# Nanobody mutations at the interface with a head-tail joining protein

The target was the head-tail joining protein from Rhodanobacteraceae.

Target sequence: MTTAAPEFNALDDELFGEFAEQCSIVRGTDAPVITRCLVDDGAQTLGQHGRIIGNKRVLTFIKSEWSPARADQITVRGAMRKVDEILIDDGYTVQAVMHG

Starting nanobody, numbered sequentially along the chain: QVQLVESGGGLVQAGGSLRLSCVVSGSISSIYILGWYRQAPGKQRELVAAIFSSGRILYVDSVKGRFTISKDNAKKTVYLQMNSLKPEDTADYFCNLYDLLRPRGSVWGQGTQVTVSS

Here is the predicted structure of the unmutated complex.
């Protein structure tokens, strides 16, 4: 069980206030959800022989606002991608790696 | 691995100035907060100043107008210019990286001591 320290929850809130972008989420046949997330497109994907072949998108959510799951369809910055895996869940935020 | 190395602490008379430096090594994301925290003996560690990757800056009220945080992206260094120092500024000063791609709150420097004599 991972628990975020209380002083860092406030910094998470500041990060969301500064950087969060609106996203649209579809889970299965449920009604679409509009929420906010942090978008990081700088994560590197290494290919054969260690060459950089692409970037993985990592999305971060406040867990009480949305807790992403594999195959959630998330549209942000004009592009829909599906959640590939949950990278980290510290009890306050959840990070998901998106399919390329 | 990401590492933070602080420098610039020392002993200074009240009214004096010091500049702290924190050099960041390793890979960091495009969304982060670099912050200076301080801890006086018997006190909890408290935020002093923070700078976002966007350039947004935060200060606690007790240092506004006296301290200035800045960063040099090319050198991967964050600075804290401390002017008009007071004895109550005496503390260990710690650099912290709050990086989206790392466990939050897991990256601290070892600290640098600032002692302000009256």
């Amino acid at each position: 069980m991972t628990t975020a320290a209380p002083e860092f929850n406030a910094l998470d809130d500041e990060l969301f206030g500064e950087f969060a972008e609106q996203c649209s989420i579809v889970r299965g046949t449920d009604a679409p959800v509009i929420t906010r997330c942090l978008v990081d497109d700088g994560a590197q994907t290494l290919g054969q022989h260690g060459r950089i072949i692409g970037n993985k998108r990592v999305l971060t959510f406040i867990k009480s606002e949305w807790s992403p799951a594999r195959a959630d369809q998330i549209t942000v910055r004009g592009a829909m991608r599906k959640v590939d895996e949950i990278l980290i869940d510290d009890g306050y935020t959840v990070q998901a790696v998106m399919h390329g | 691995q990401v590492q933070l190395v602080e420098s610039g602490g020392g002993l200074v008379q009240a009214g004096g100035s010091l500049r702290l430096s924190c050099v960041v090594s390793g890979s960091i994301s495009s969304i982060y907060i670099l912050g200076w925290y301080r801890q006086a003996p018997g006190k909890q560690r408290e935020l002093v100043a923070a700078i976002f990757s966007s350039g947004r800056i935060l200060y606690v009220d007790s240092v506004k107008g006296r301290f200035t945080i800045s960063k040099d992206n090319a050198k991967k260094t964050v600075y804290l210019q401390m002017n008009s120092l007071k004895p109550e500024d005496t503390a260990d000063y710690f650099c912290n990286l709050y990086d989206l791609l790392r466990p939050r709150g897991s990256v601290w420097g070892q600290g640098t001591q600032v002692t302000v004599s009256s």

All structures and binding effects described here were computed rather than measured, and they may be mistaken.

## Binder loops facing the target's helices

Bearing I33V, S54N, Y98F and R104I, the binder was predicted to bind less strongly than the starting design, which remained the template. No reliable pose emerged. In the template, binder Ile33 lay against target Leu11 and Leu15, and binder Ser54 hydrogen-bonded to target Glu18. Binder Tyr98 and Arg104 both engaged target Asp12, through a hydrogen bond and a salt bridge respectively. Phenylalanine and isoleucine can supply neither, a possible reason for the decline.

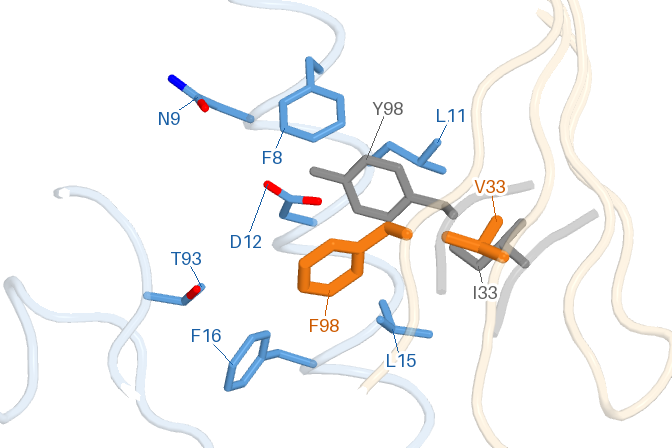
Y98F and I33V near target Phe8, Leu11, Asp12 and Leu15, with old side chains gray, new ones orange and target residues blue. Dashes in these pictures mark polar contacts in a single prediction; only those that persist from model to model count as bonds in the text.

The combination of I31L, L58V, L101V and G105M was expected to weaken binding. Binder Ile31 had rested on target Phe19 and Leu38, and binder Leu101 on target Asp40, while the other two positions contributed little contact. The variant could not be placed with confidence, so the cause remained unclear.

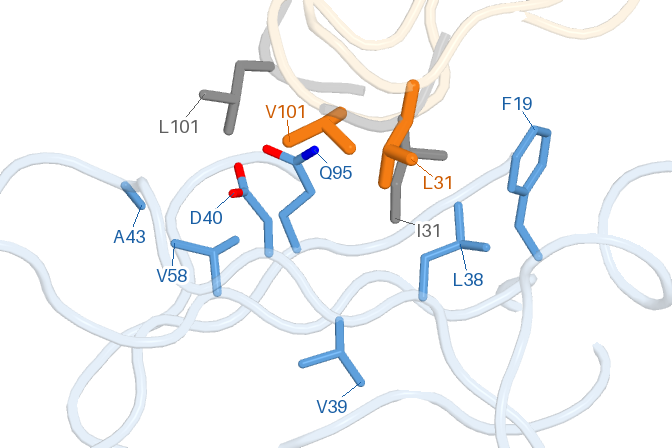
I31L and L101V with target Phe19, Leu38 and Asp40.

For the S53G variant, the computed verdict was detrimental. Binder Ser53 had only grazed target Phe19, which hardly explained the result. Glycine may have loosened CDR2, although no dependable pose was available to show this.

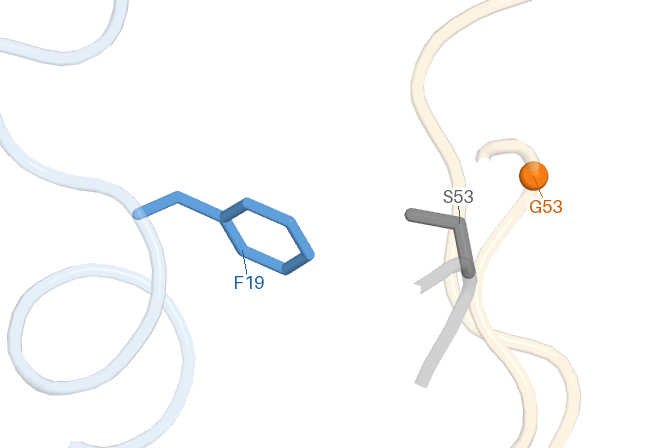
S53G beside target Phe19.

## The hydrophobic patch around target Leu15 and Leu38

With I31M, I33V, L58I and L100I, the binder was predicted to bind more strongly, and this variant became the template. Binder Leu100 had contacted target Leu38, with a backbone hydrogen bond to target Gln95. Ile100 kept both and also reached target Asp12, Leu15 and Phe16, suggesting that its branched side chain fitted this largely nonpolar patch well.

Binder Met31 and Val33 retained their predecessors' partners, while Ile58 made no persistent contact. Elsewhere, binder Arg102 reached target Asp40, and binder Ser54 left target Phe19. No single mutation could be credited, but I33V, also present in the first variant, was evidently tolerable in this setting.

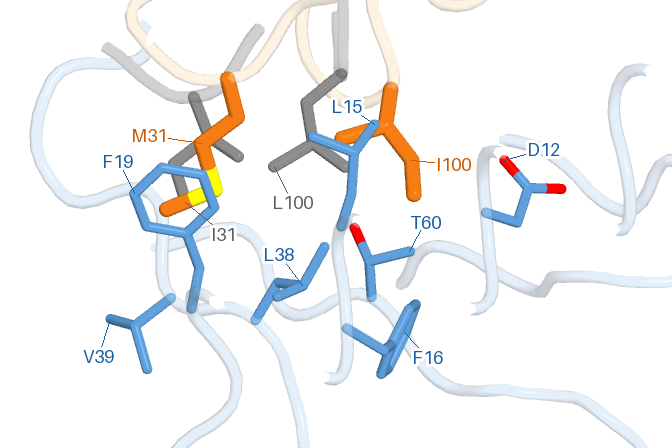
L100I and I31M with target Leu15, Phe16, Phe19 and Leu38.

The modelled effect of M31L, I100N, L101K and S106Y was a large loss of affinity, with no trustworthy pose. Binder Ile100 and Leu101 had both covered target Leu38, and binder Ser106 had touched target Phe8. Placing a polar amide and a charged lysine against a hydrophobic surface may have been costly.

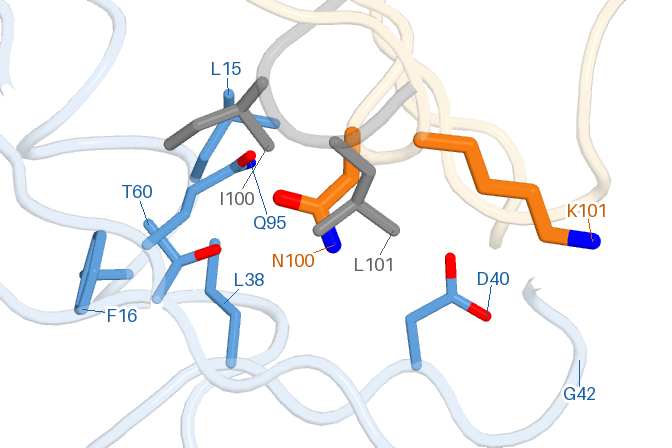
I100N and L101K with target Leu15, Phe16, Leu38 and Asp40.

The S30K, M31L, R56M and Y98A variant was computed to be strongly detrimental, and its position on the target was unresolved. Binder Tyr98 had spanned target Phe8, Leu11, Asp12 and Leu15, a surface too broad for alanine. Methionine also could not replace the salt bridges from binder Arg56 to target Glu14 and Glu18. Either loss could have mattered.

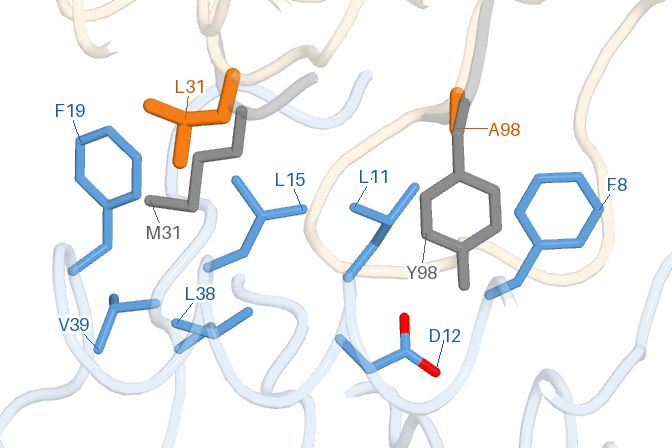
Y98A and M31L laid onto the earlier design's pose, with target Phe8, Leu11, Leu15 and Phe19.

Carrying M31Y and Y98W, the binder was predicted to bind far less strongly. The bulkier rings may have crowded target Phe19 and Leu38 at the first site, or Leu11 and Leu15 at the second. Without a credible pose, this remained an inference.

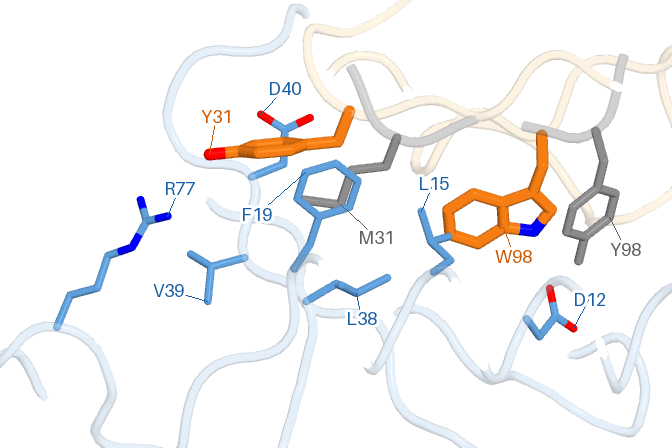
Y98W and M31Y with target Asp12, Leu15, Phe19 and Leu38.

Together, F52R, Y98H, D99N and R104S were expected to weaken binding greatly, and they yielded no settled pose. Binder Phe52 had lain on target Glu14 and Leu15, and binder Arg104 had formed salt bridges with target Asp12 and Asp90. Binder Asp99 had no regular partner. The variant plausibly sacrificed both nonpolar packing, at positions 52 and 98, and charge pairing.

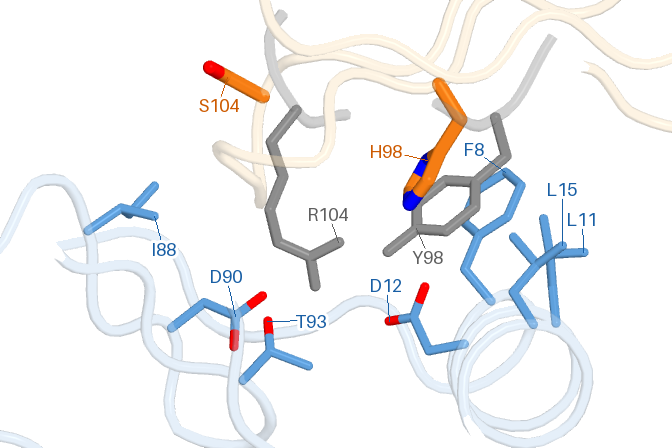
Y98H and R104S with target Leu11, Asp12, Leu15 and Asp90.

## CDR2, CDR3 and the target's acidic residues

For the L34M and F52L variant, the computed verdict was beneficial, and it became the template. Binder Leu52 kept the phenylalanine's contacts with target Glu14 and Leu15 and added Glu18, while binder Ile58 now reached target Glu14. The smaller side chain may have let CDR2 settle closer to the helix. Binder position 34 made no lasting target contact before or after, although an indirect contribution could not be excluded.

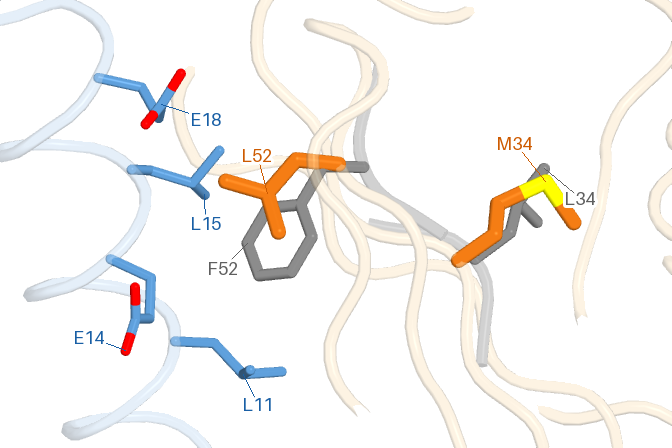
F52L and L34M with target Leu11, Glu14, Leu15 and Glu18.

Bearing V33I, R56K, I100L and R104S, the binder was predicted to bind much less strongly. Binder Ser104 lost the arginine's salt bridges to target Asp12 and Asp90 and its hydrogen bond to Thr93. Binder Lys56 paired with target Glu14 but no longer with Glu18. Binder Ile33 kept the same partners, and Leu100 exchanged target Asp12 for Thr60 and Thr93. Binder Leu52 also slipped off target Leu15. Reduced charge pairing was a likely contributor.

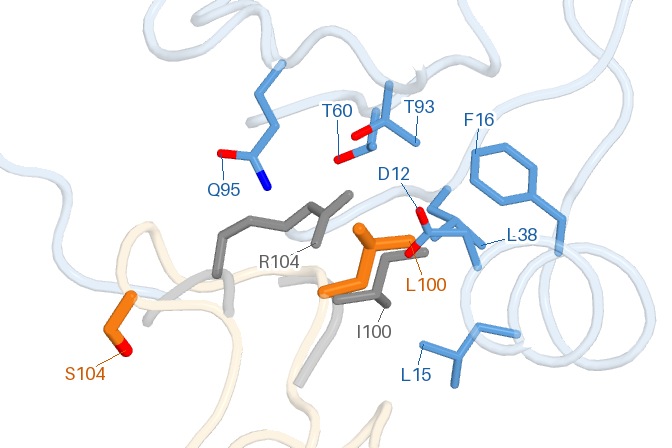
I100L and R104S with target Asp12, Leu15, Phe16, Leu38 and Thr93.

The modelled consequence of Y32M, L52R, R102Y and R104L was much weaker binding, without a reliable pose. Binder Arg102 had paired with target Asp40, so this variant removed two arginines that had met target aspartates. It also put a charge at binder position 52, next to target Leu15. Both changes may have hurt, whereas binder Tyr32 had offered little contact to lose.

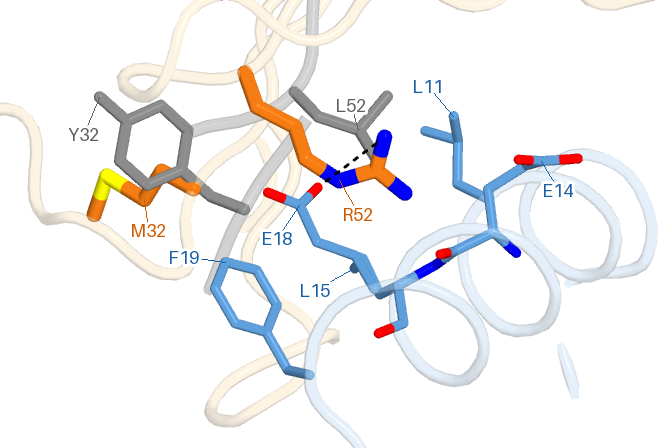
L52R and Y32M with target Glu14, Leu15, Glu18 and Phe19.

The L52T, I58L, I100Y and R102V variant was computed to be markedly detrimental and could not be positioned reliably. Threonine offered less nonpolar surface to target Leu15, tyrosine may have been too large for the patch at target Phe16 and Leu38, and valine could not form a salt bridge with target Asp40. Their separate effects were unknown.

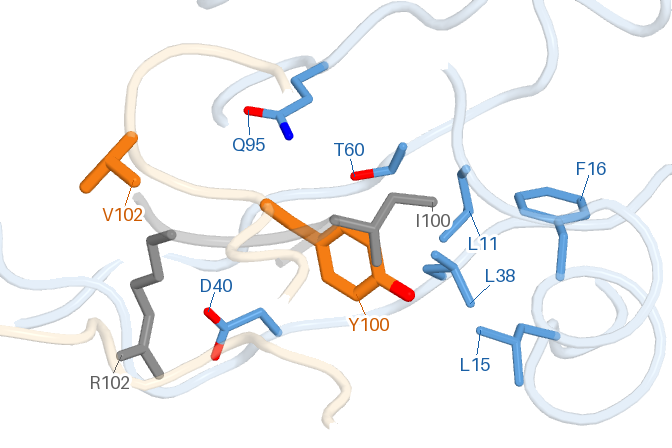
I100Y and R102V with target Leu15, Phe16, Leu38 and Asp40.

## The interface rim and CDR2

With Y32M and S106D, the binder was predicted to bind far more weakly. Binder Tyr32 had brushed target Leu15 and binder Ser106 had rested on target Phe8, but neither replacement held a contact. Binder Tyr37 gained target Glu7 and Phe8, while binder Leu52 and Arg56 lost packing on target Glu14 and Glu18 respectively. An added negative charge near this acidic surface may have shifted the binder.

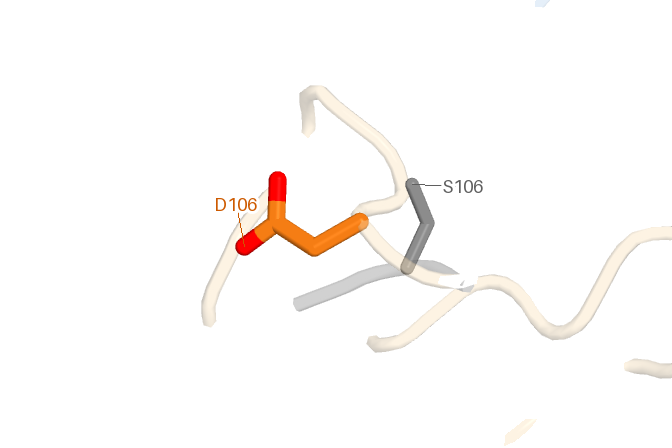
S106D with the old binder laid onto the new pose and no target residue close enough to be drawn.

The pair L52Y and R102Q was expected to weaken binding substantially, and no convincing pose was found. Tyrosine restored bulk where binder Leu52 had fitted among target Glu14, Leu15 and Glu18, and glutamine removed the charge facing target Asp40. Either could have been responsible.

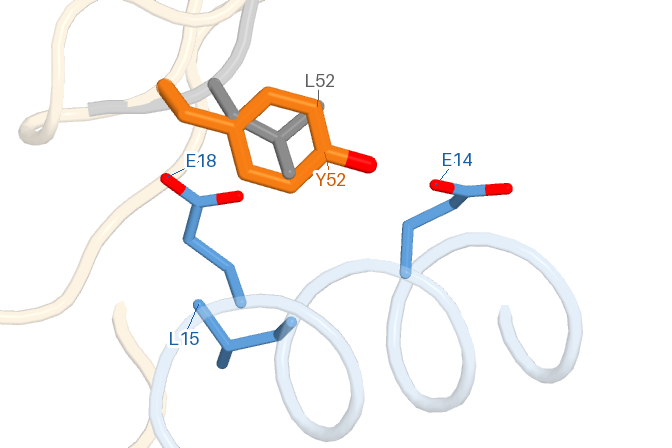
L52Y with target Glu14, Leu15 and Glu18.

For the M31I, L52W, R56S and Y98D variant, the computed verdict was severely detrimental, again with an uncertain pose. Binder position 52 received a still larger ring, and position 56 lost the charge that had paired with target Glu14 and Glu18. Aspartate in place of binder Tyr98 would probably repel target Asp12 and leave the neighboring leucines uncovered.

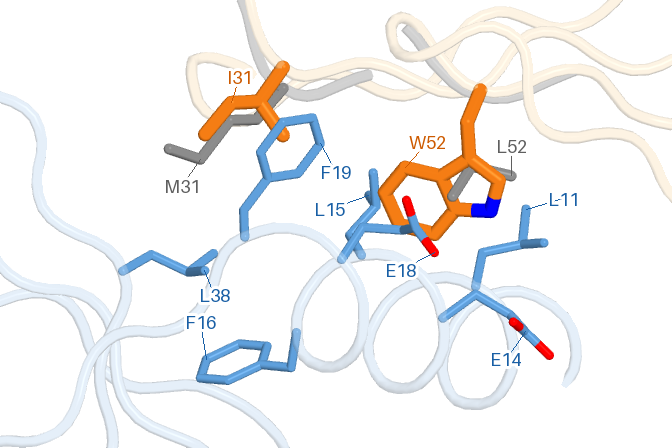
L52W and M31I laid onto the earlier design's pose, with target Glu14, Leu15, Glu18, Phe19 and Leu38.

Bearing G105R, the binder was predicted to bind more strongly, and the mutation was retained. Binder Gly105 had made no stable contact, whereas Arg105 formed salt bridges with target Asp12 and Asp90 and a hydrogen bond to Thr93. These had been the partners of binder Arg104, which no longer featured among the main contacts. Binder Leu101 lost target Leu38 and Gln95, and binder Arg102 lost a hydrogen bond to the backbone of target Gly42. The gain belonged to this single mutation and may have reflected a better approach to the acidic site.

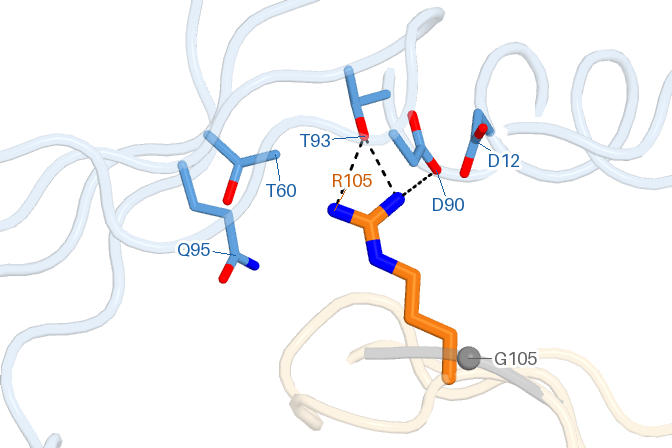
G105R with target Asp12, Asp90 and Thr93.

## The assembled interface

The best design carried I31M, I33V, L34M, F52L, L58I, L100I and G105R. It was predicted to bind far better than the starting nanobody, with moderate confidence in the modelled interface.

Final sequence: QVQLVESGGGLVQAGGSLRLSCVVSGSISSMYVMGWYRQAPGKQRELVAAILSSGRIIYVDSVKGRFTISKDNAKKTVYLQMNSLKPEDTADYFCNLYDILRPRRSVWGQGTQVTVSS

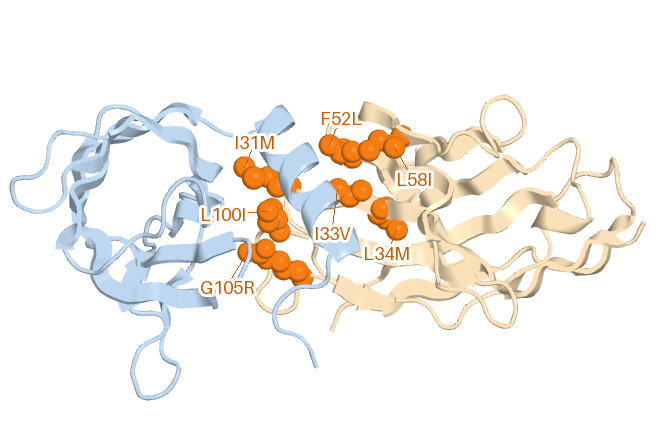
The final complex, with the target pale blue, the binder pale orange and side chains that differ from the start as orange spheres.

The predictions favored aliphatic side chains of modest size over the target's hydrophobic patch. Binder Met31 covered target Phe19 and Leu38, binder Val33 and Leu52 shared target Leu15, and binder Ile100 spanned target Leu15, Phe16 and Leu38 while its backbone bonded to Gln95. Binder Tyr98 combined packing on target Phe8, Leu11 and Leu15 with a hydrogen bond to Asp12, and every variant that replaced it fared worse.

Around this patch, the predictions favored positive charges and hydrogen-bond donors. Binder Ser54 met target Glu18, binder Arg56 met target Glu14, and binder Arg105 met target Asp12, Asp90 and Thr93. They disfavored glycine at binder position 53 and variants that removed interface arginines, added aspartate at 98 or 106, or placed large rings or polar side chains at 52 or 100. Apart from the glycine, these cautions came from combined mutations and were therefore less certain for any one position.